# Designing a minibinder against a Rhodococcus uracil-DNA glycosylase-like domain-containing protein

Target sequence: MLRWRIDTARSIPLFDPDDGGDAARCLVLLESPGPKTMRPGGTNMCSFDNPDRTNPVLKSVFADAGIDRVQCVKWNIVPWAVLDDAGHPVSPTASVLGEAGPYVGELMALLPKLEVVFVLGAKALDGYMRVITASAPTRLLPVIAAPHPSARNAHAPAAARQRLINAALSVATHLEKAPEPRTVLR

Starting binder: MADDLSPEKARELREYAKKLRAWKKRFDAGDAVAIEPPEGANGPEDLWLFARLYQAVVKDGRDVEDLLAR

Predicted complex (target, then binder):
């Protein structure tokens, strides 16, 4: 974590200690941190408890699907906020995804027990696929991809929420498989 | 890298490419999708072929036959 901040000269939030850490079986990837996370009074964490428009929805969806956060690590495909010159959030470019990819690859190497990746939004999916094509992974994980839980998907909010629940139920199915004691590293 | 694939492996990659296109179409329409690795994909060579196939088909919209031909 500290080395990534030094290498990039960027503000990168912490992992939430209430999540699964290196025991995590699910990696949950969004696009990038919201700008409020790093401001004074922000959590400075990539947390399900962040009071934004995304994380309360996701936390509620996980509760409905029966997914315990201690089985997960929640992170972003770009670990830092992506802002335009005026300080407004923008989607990462291909160049930014390429810059960020190695740090996501390092994270995955620290999470040897992953069974599934839950990816939220098209940019997060593009970024994840760049990571696996650029690295030499020891295995491919199942990927559950769902639309981002933001208000941008809200022209039919109940249907959008149900799609997220159905995706989370697919994640839960992968987590219901008991982990083999001899997983990849044996 | 571009090598001679067995007819069996080429058939597996073609079948998987059909699944990838269907998953991408559903995802672009706003649905959630489960993108599963190919059954029996083992070792670095298979993993690399799967990753190339996803990149070519899903992101770049390329014909899988270009990958299989050479």
């Amino acid at each position: 974590m500290l080395r990534w901040r030094i290498d990039t000269a960027r503000s990168i939030p912490l992992f939430d200690p209430d999540d699964g850490g290196d025991a995590a079986r699910c990696l949950v990837l969004l696009e990038s941190p919201g700008p409020k996370t790093m401001r004074p009074g922000g959590t400075n964490m990539c947390s399900f408890d962040n009071p934004d428009r995304t994380n309360p929805v996701l936390k509620s969806v996980f509760a409905d699907a029966g997914i315990d956060r201690v089985q997960c690590v929640k992170w972003n495909i770009v670990p830092w906020a992506v802002l335009d010159d005026a300080g407004h959030p923008v989607s990462p470019t291909a160049s930014v995804l390429g810059e960020a990819g190695p740090y996501v690859g390092e994270l995955m190497a620290l999470l040897p027990k992953l069974e599934v990746v839950f990816v939220l939004g098209a940019k997060a999916l593009d970024g994840y696929m760049r990571v696996i094509t650029a690295s030499a992974p020891t295995r491919l994980l199942p990927v559950i991809a769902a639309p981002h839980p933001s208000a941008r998907n809200a022209h039919a909010p109940a249907a959008a929420r149900q799609r997220l629940i159905n995706a989370a139920l697919s994640v839960a199915t992968h987590l219901e498989k008991a982990p083999e004691p001899r997983t990849v590293l044996r | 890298m571009a090598d001679d694939l067995s007819p069996e492996k080429a058939r597996e990659l073609r079948e998987y490419a059909k699944k990838l296109r269907a998953w991408k179409k559903r995802f672009d329409a706003g649905d959630a999708v489960a993108i599963e690795p190919p059954e029996g994909a083992n070792g670095p060579e298979d993993l690399w072929l799967f990753a190339r196939l996803y990149q070519a088909v899903v992101k770049d919209g390329r014909d899988v036959e270009d990958l299989l031909a050479r």

Every structure and outcome here is a computed prediction, untested by experiment.

## The binder's helices and the loop after helix 1

What does Q55G do in binder helix 2, where Gln55 rests against target Thr133?

The substitution is computed to be strongly favorable, and this design becomes the template, the best so far and the basis for further substitutions. Gly55 only grazes Thr133, while binder Lys59 trades its salt bridge to target Asp126 for packing against Met129 and Arg130. Removing the side chain probably lets the helix settle closer.

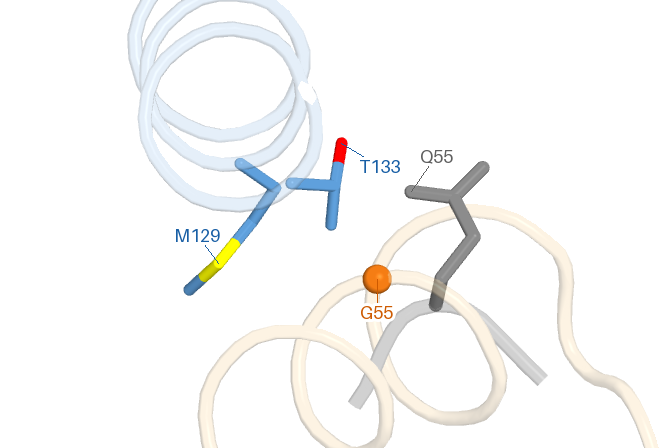
Q55G, with the old side chain gray, the new residue orange, and target Met129 and Thr133 blue. Here and below, any dashes link polar atoms that lie close in one sampled model; the text counts only contacts that most of the models share.

How does F27Y+L49E fare, given that Phe27 in binder helix 1 contacts target Ala122, Leu125, Ala145 and Ala146, while Leu49 in helix 2 has no steady partner?

It is computed to be strongly unfavorable. No reliable binding pose emerges. Burying a hydroxyl in a nonpolar patch may be costly, or the glutamate may disturb the binder's fold.

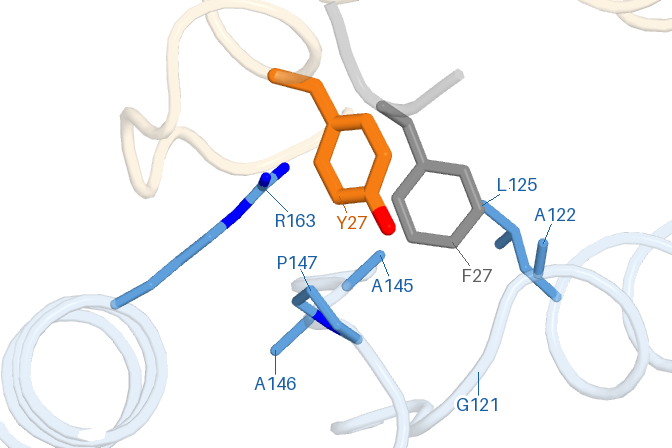
F27Y with target Gly121, Ala122, Leu125, Ala145, Ala146, Pro147 and Arg163.

Binder loop residue Gly30 brushes target Pro147 and Arg163, and binder Lys59 lies against Met129 and the like-charged Arg130. What follows from G30K+K59Q?

The pair is computed to be unfavorable. The Lys30 backbone hydrogen-bonds to Arg163 and Gln59 to target Asp126, but binder positions 58 and 59 both lose their packing on Met129. The polar gains apparently fail to repay that loss.

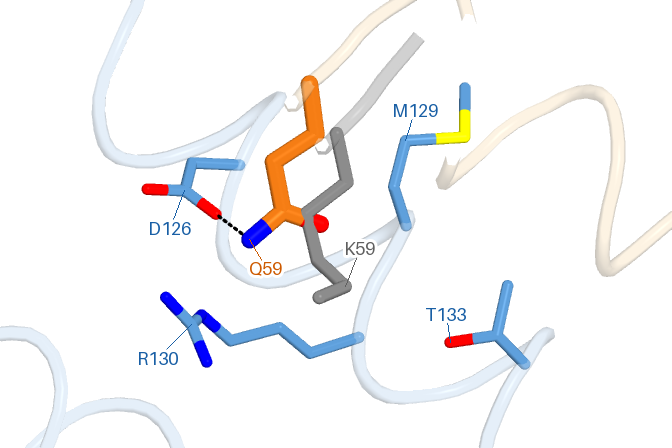
K59Q with target Asp126, Met129, Arg130 and Thr133.

What about G30L+E36R, which replaces that lightly touching glycine and binder Glu36, a loop residue hydrogen-bonded to target His174?

This design is computed to be highly unfavorable, and the binder cannot be placed with confidence. The loop may need glycine's flexibility, or arginine may be a poor partner for His174.

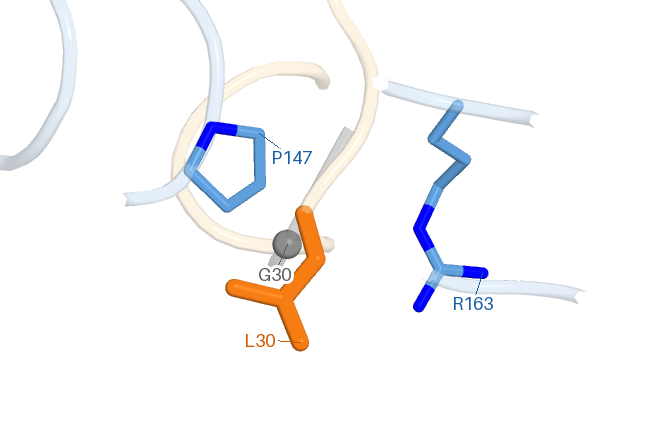
G30L with target Pro147 and Arg163.

What happens when F27S alone changes the binder ring lying on target Ala122, Leu125, Ala145 and Ala146?

The change is computed to be strongly unfavorable, leaving no dependable pose. Small, polar serine presumably cannot cover this hydrophobic patch, which suggests that Phe27 is an anchor.

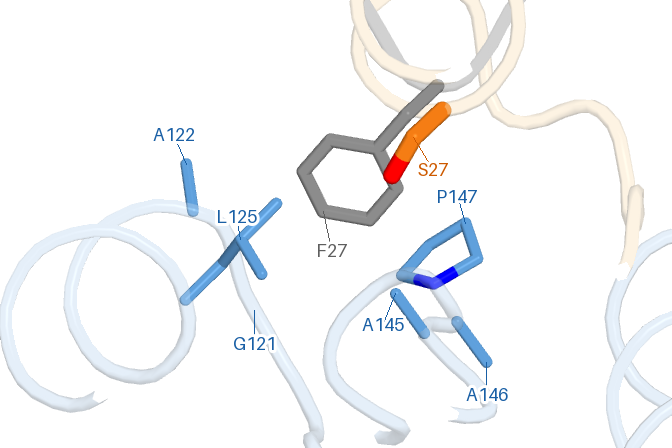
F27S laid onto the template's pose, with target Gly121, Ala122, Leu125, Ala145, Ala146 and Pro147.

In the binder, helix 1 residue Lys24 has no steady target contact, and loop residue Asp31 skims target Ala145, Pro147 and Arg163. How does K24S+D31A compare?

It is computed to be highly unfavorable. Contacts at both positions are unchanged, although binder Pro37 leaves target Leu141 and binder Val58 leaves Met129. These shifts hardly explain so large an effect; Asp31 may help through longer-range attraction to Arg163.

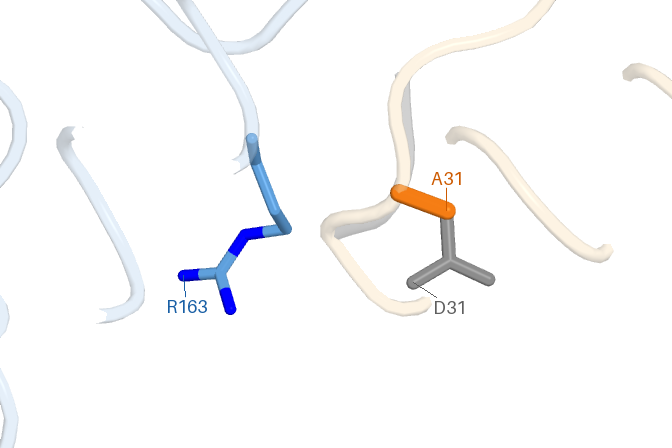
D31A beside target Arg163.

## The paired strands and the patch around target Met129

Binder Ile35 packs against target Val143 and pairs with its backbone, while binder Lys59 meets Met129 and Arg130. What is the effect of I35F+K59V?

Together they are computed to be favorable, and both enter the template. Phe35 keeps the backbone bond and reaches target Leu125, Met129 and Ala145. Val59 contacts target Asp126, Met129 and Arg130, and the backbones of binder Ala51 and Gly55 now hydrogen-bond to target Thr133. Broader hydrophobic packing and relief of charge repulsion could each contribute.

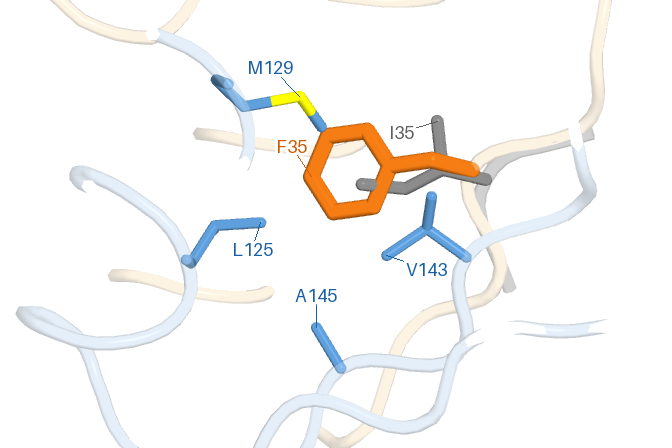
I35F with target Leu125, Met129, Val143 and Ala145.

What does V58D do where binder helix 2 leans on target Met129?

Aspartate here is computed to be unfavorable. It finds no steady partner, binder Ala51 loses its bond to target Thr133, and binder Val59 leaves Arg130. A carboxylate probably suits the nonpolar methionine poorly, loosening the helix's fit.

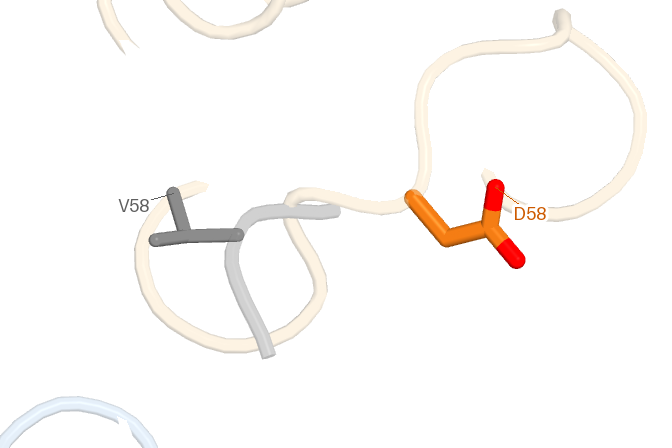
V58D, with the template laid onto the new pose.

And F35A, at the binder strand position whose ring spans target Leu125, Met129 and Ala145?

This substitution is computed to be strongly unfavorable, with no trustworthy pose. Alanine could make the same backbone bond, so strand pairing seems to need the support of a substantial hydrophobic side chain.

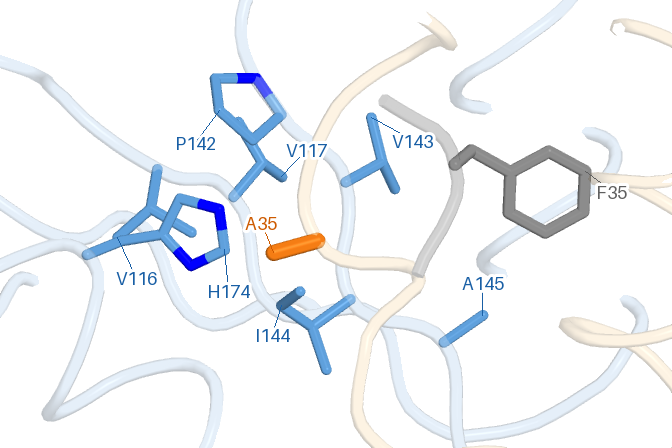
F35A laid onto the template's pose, with target Val116, Val117, Pro142 to Ala145, and His174.

Binder Lys24 now touches target Leu125, and binder Val33 pairs backbone to backbone with Ala145. Where does K24M+V33M lead?

The result is computed to be highly unfavorable, and the complex has no well-defined arrangement. Losing valine's β-branching may destabilize the strand, though the change at position 24 could also be responsible.

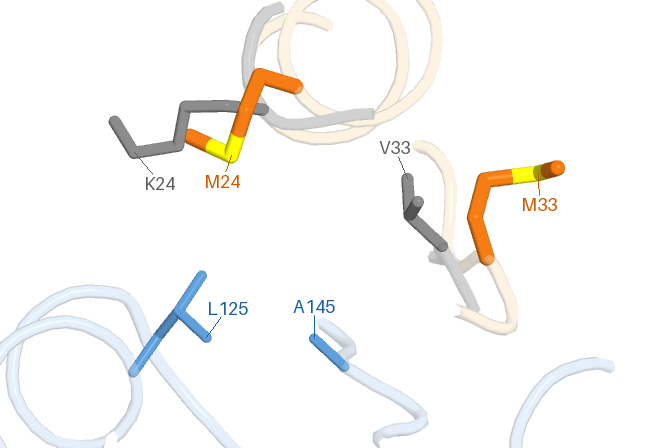
K24M+V33M with target Leu125 and Ala145.

How does F35Y+V58L fare, when both original binder residues contact target Met129 and Phe35 also covers Leu125 and Ala145?

The combination is computed to be unfavorable. Tyr35 and Leu58 keep the same partners, so contacts do not explain it. A partly buried hydroxyl or leucine's different shape might carry a cost.

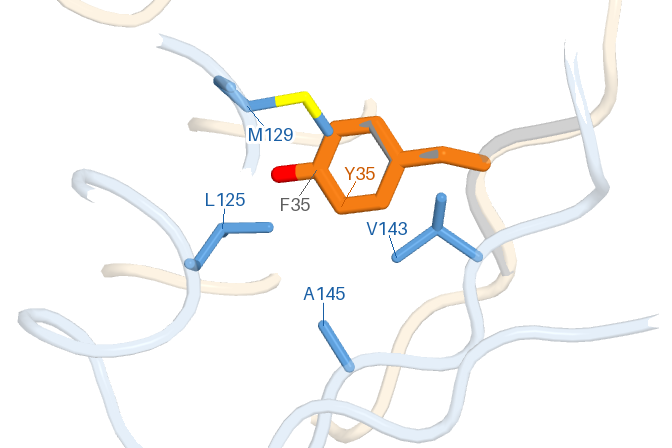
F35Y with target Leu125, Met129, Val143 and Ala145.

Next to Phe35 and its hydrophobic patch, binder Ala34 lightly touches target Val143, Ile144 and Ser170. What comes of A34W+F35W?

The two tryptophans are computed to be strongly unfavorable. Trp34 spreads across target Val116, Pro142, Ile144, Ser170, Val171 and His174, but Trp35 gives up target Leu125 and Ala145. Hydrogen bonds from binder Glu36 to His174 and binder Ala51 to Thr133 also disappear. The added bulk likely displaces better-fitting contacts.

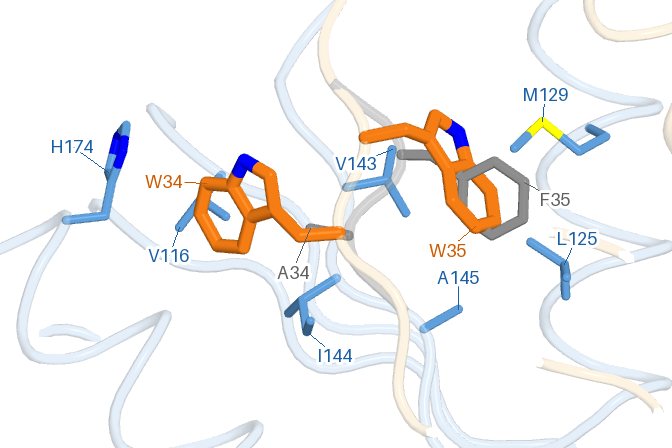
A34W+F35W with target Val116, Leu125, Met129, Val143 to Ala145, and His174.

## The hydrophobic center and its flanking loops

Leu47 in binder helix 2 lies along target loop residues Thr138, Arg139 and Leu140, while binder Phe27 covers Gly121, Ala122, Leu125, Ala145 and Ala146. What does F27I+L47R do?

It is computed to be highly unfavorable and yields no reliable pose. Isoleucine may lack the ring's reach, and arginine may be repelled by Arg139; the two effects cannot be separated.

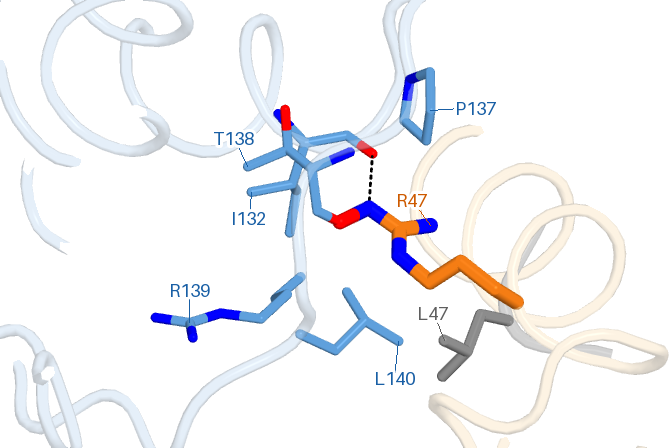
L47R with target Ile132 and Pro137 to Leu140.

What of A32F+V59W, where binder loop residue Ala32 meets target Ala146 and binder Val59 meets Asp126, Met129 and Arg130?

Enlarging both is computed to be strongly unfavorable. Phe32 adds target Asn166 and Ala167, and Trp59 hydrogen-bonds to Asp126. However, binder Phe35, Pro38 and Ala51 lose interactions with target Met129, Leu140 and Thr133, respectively. Local gains again seem to compromise the wider fit.

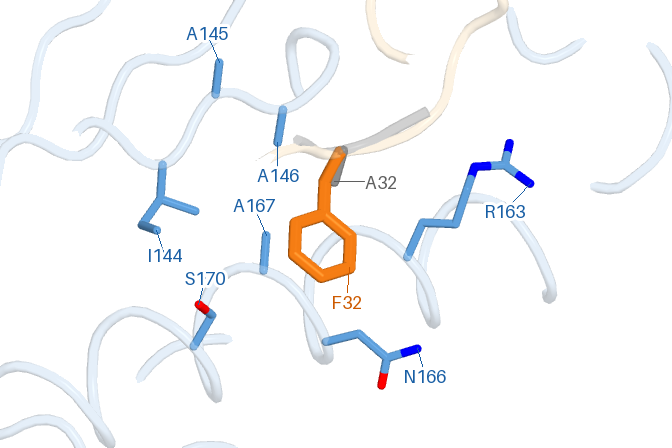
A32F with target Ile144 to Ala146, Arg163, Asn166, Ala167 and Ser170.

Binder Phe27 and Phe35 share target Leu125 and Ala145 as partners. How does the interface respond to F27M+F35S?

This design is computed to be highly unfavorable, with no convincing placement of the binder. Losing both rings probably uncovers the hydrophobic center, consistent with F27S and F35A.

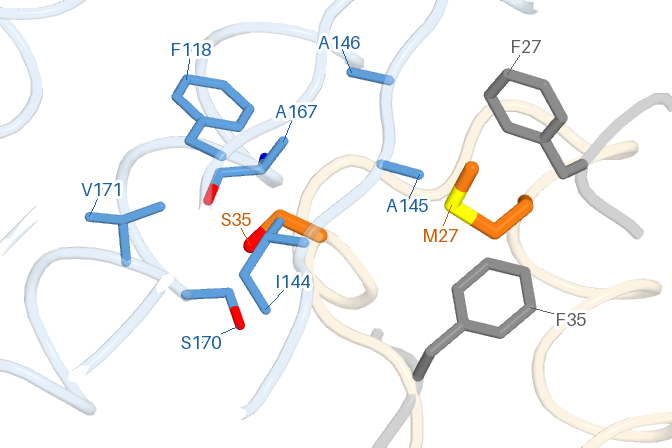
F27M+F35S laid onto the template's pose, with target Phe118, Ile144 to Ala146, Ala167, Ser170 and Val171.

Neither Gly43 in a binder loop nor Ala56 in helix 2 steadily touches the target. What results from G43S+A56V?

The pair is computed to be favorable and joins the template. Neither new residue gains a steady contact, and binder Pro37 leaves target Leu141, so contacts do not account for the gain. An effect on the binder's own shape is possible.

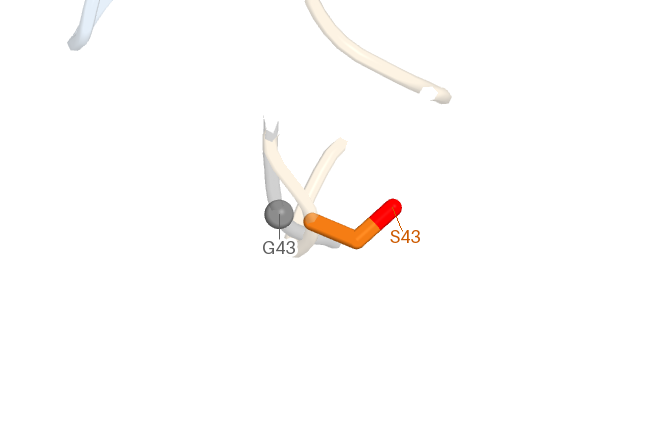
G43S in close-up.

## The whole interface

The best design carries I35F+G43S+Q55G+A56V+K59V and is computed to be strongly favorable relative to the start.

Its sequence: MADDLSPEKARELREYAKKLRAWKKRFDAGDAVAFEPPEGANSPEDLWLFARLYGVVVVDGRDVEDLLAR

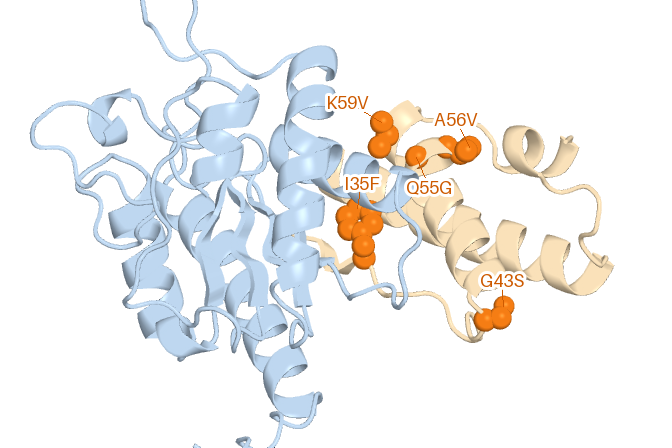
The final complex, with the target pale blue, the binder pale orange and side chains that differ from the start as orange spheres.

The predictions favor a binder strand whose positions 33 and 35 pair with the backbones of target Ala145 and Val143, with phenylalanines at 27 and 35 covering the patch around target Leu125 and Ala145. Along binder helix 2, they favor glycine at 55 against target Thr133 and compact nonpolar residues at 58 and 59 beside Met129. At the rim, binder Pro37, Pro38, Leu47 and Tyr54 gather around target Leu140, while binder Glu36 hydrogen-bonds to target His174 and binder Arg52 to the target backbone around Thr133.

The predictions disfavor small residues in place of either phenylalanine, and a negative charge at binder position 58. Paired substitutions also caution, less conclusively, against adding hydroxyls to those rings or placing large aromatics at binder positions 32, 34 and 59, where extra contacts come with losses elsewhere.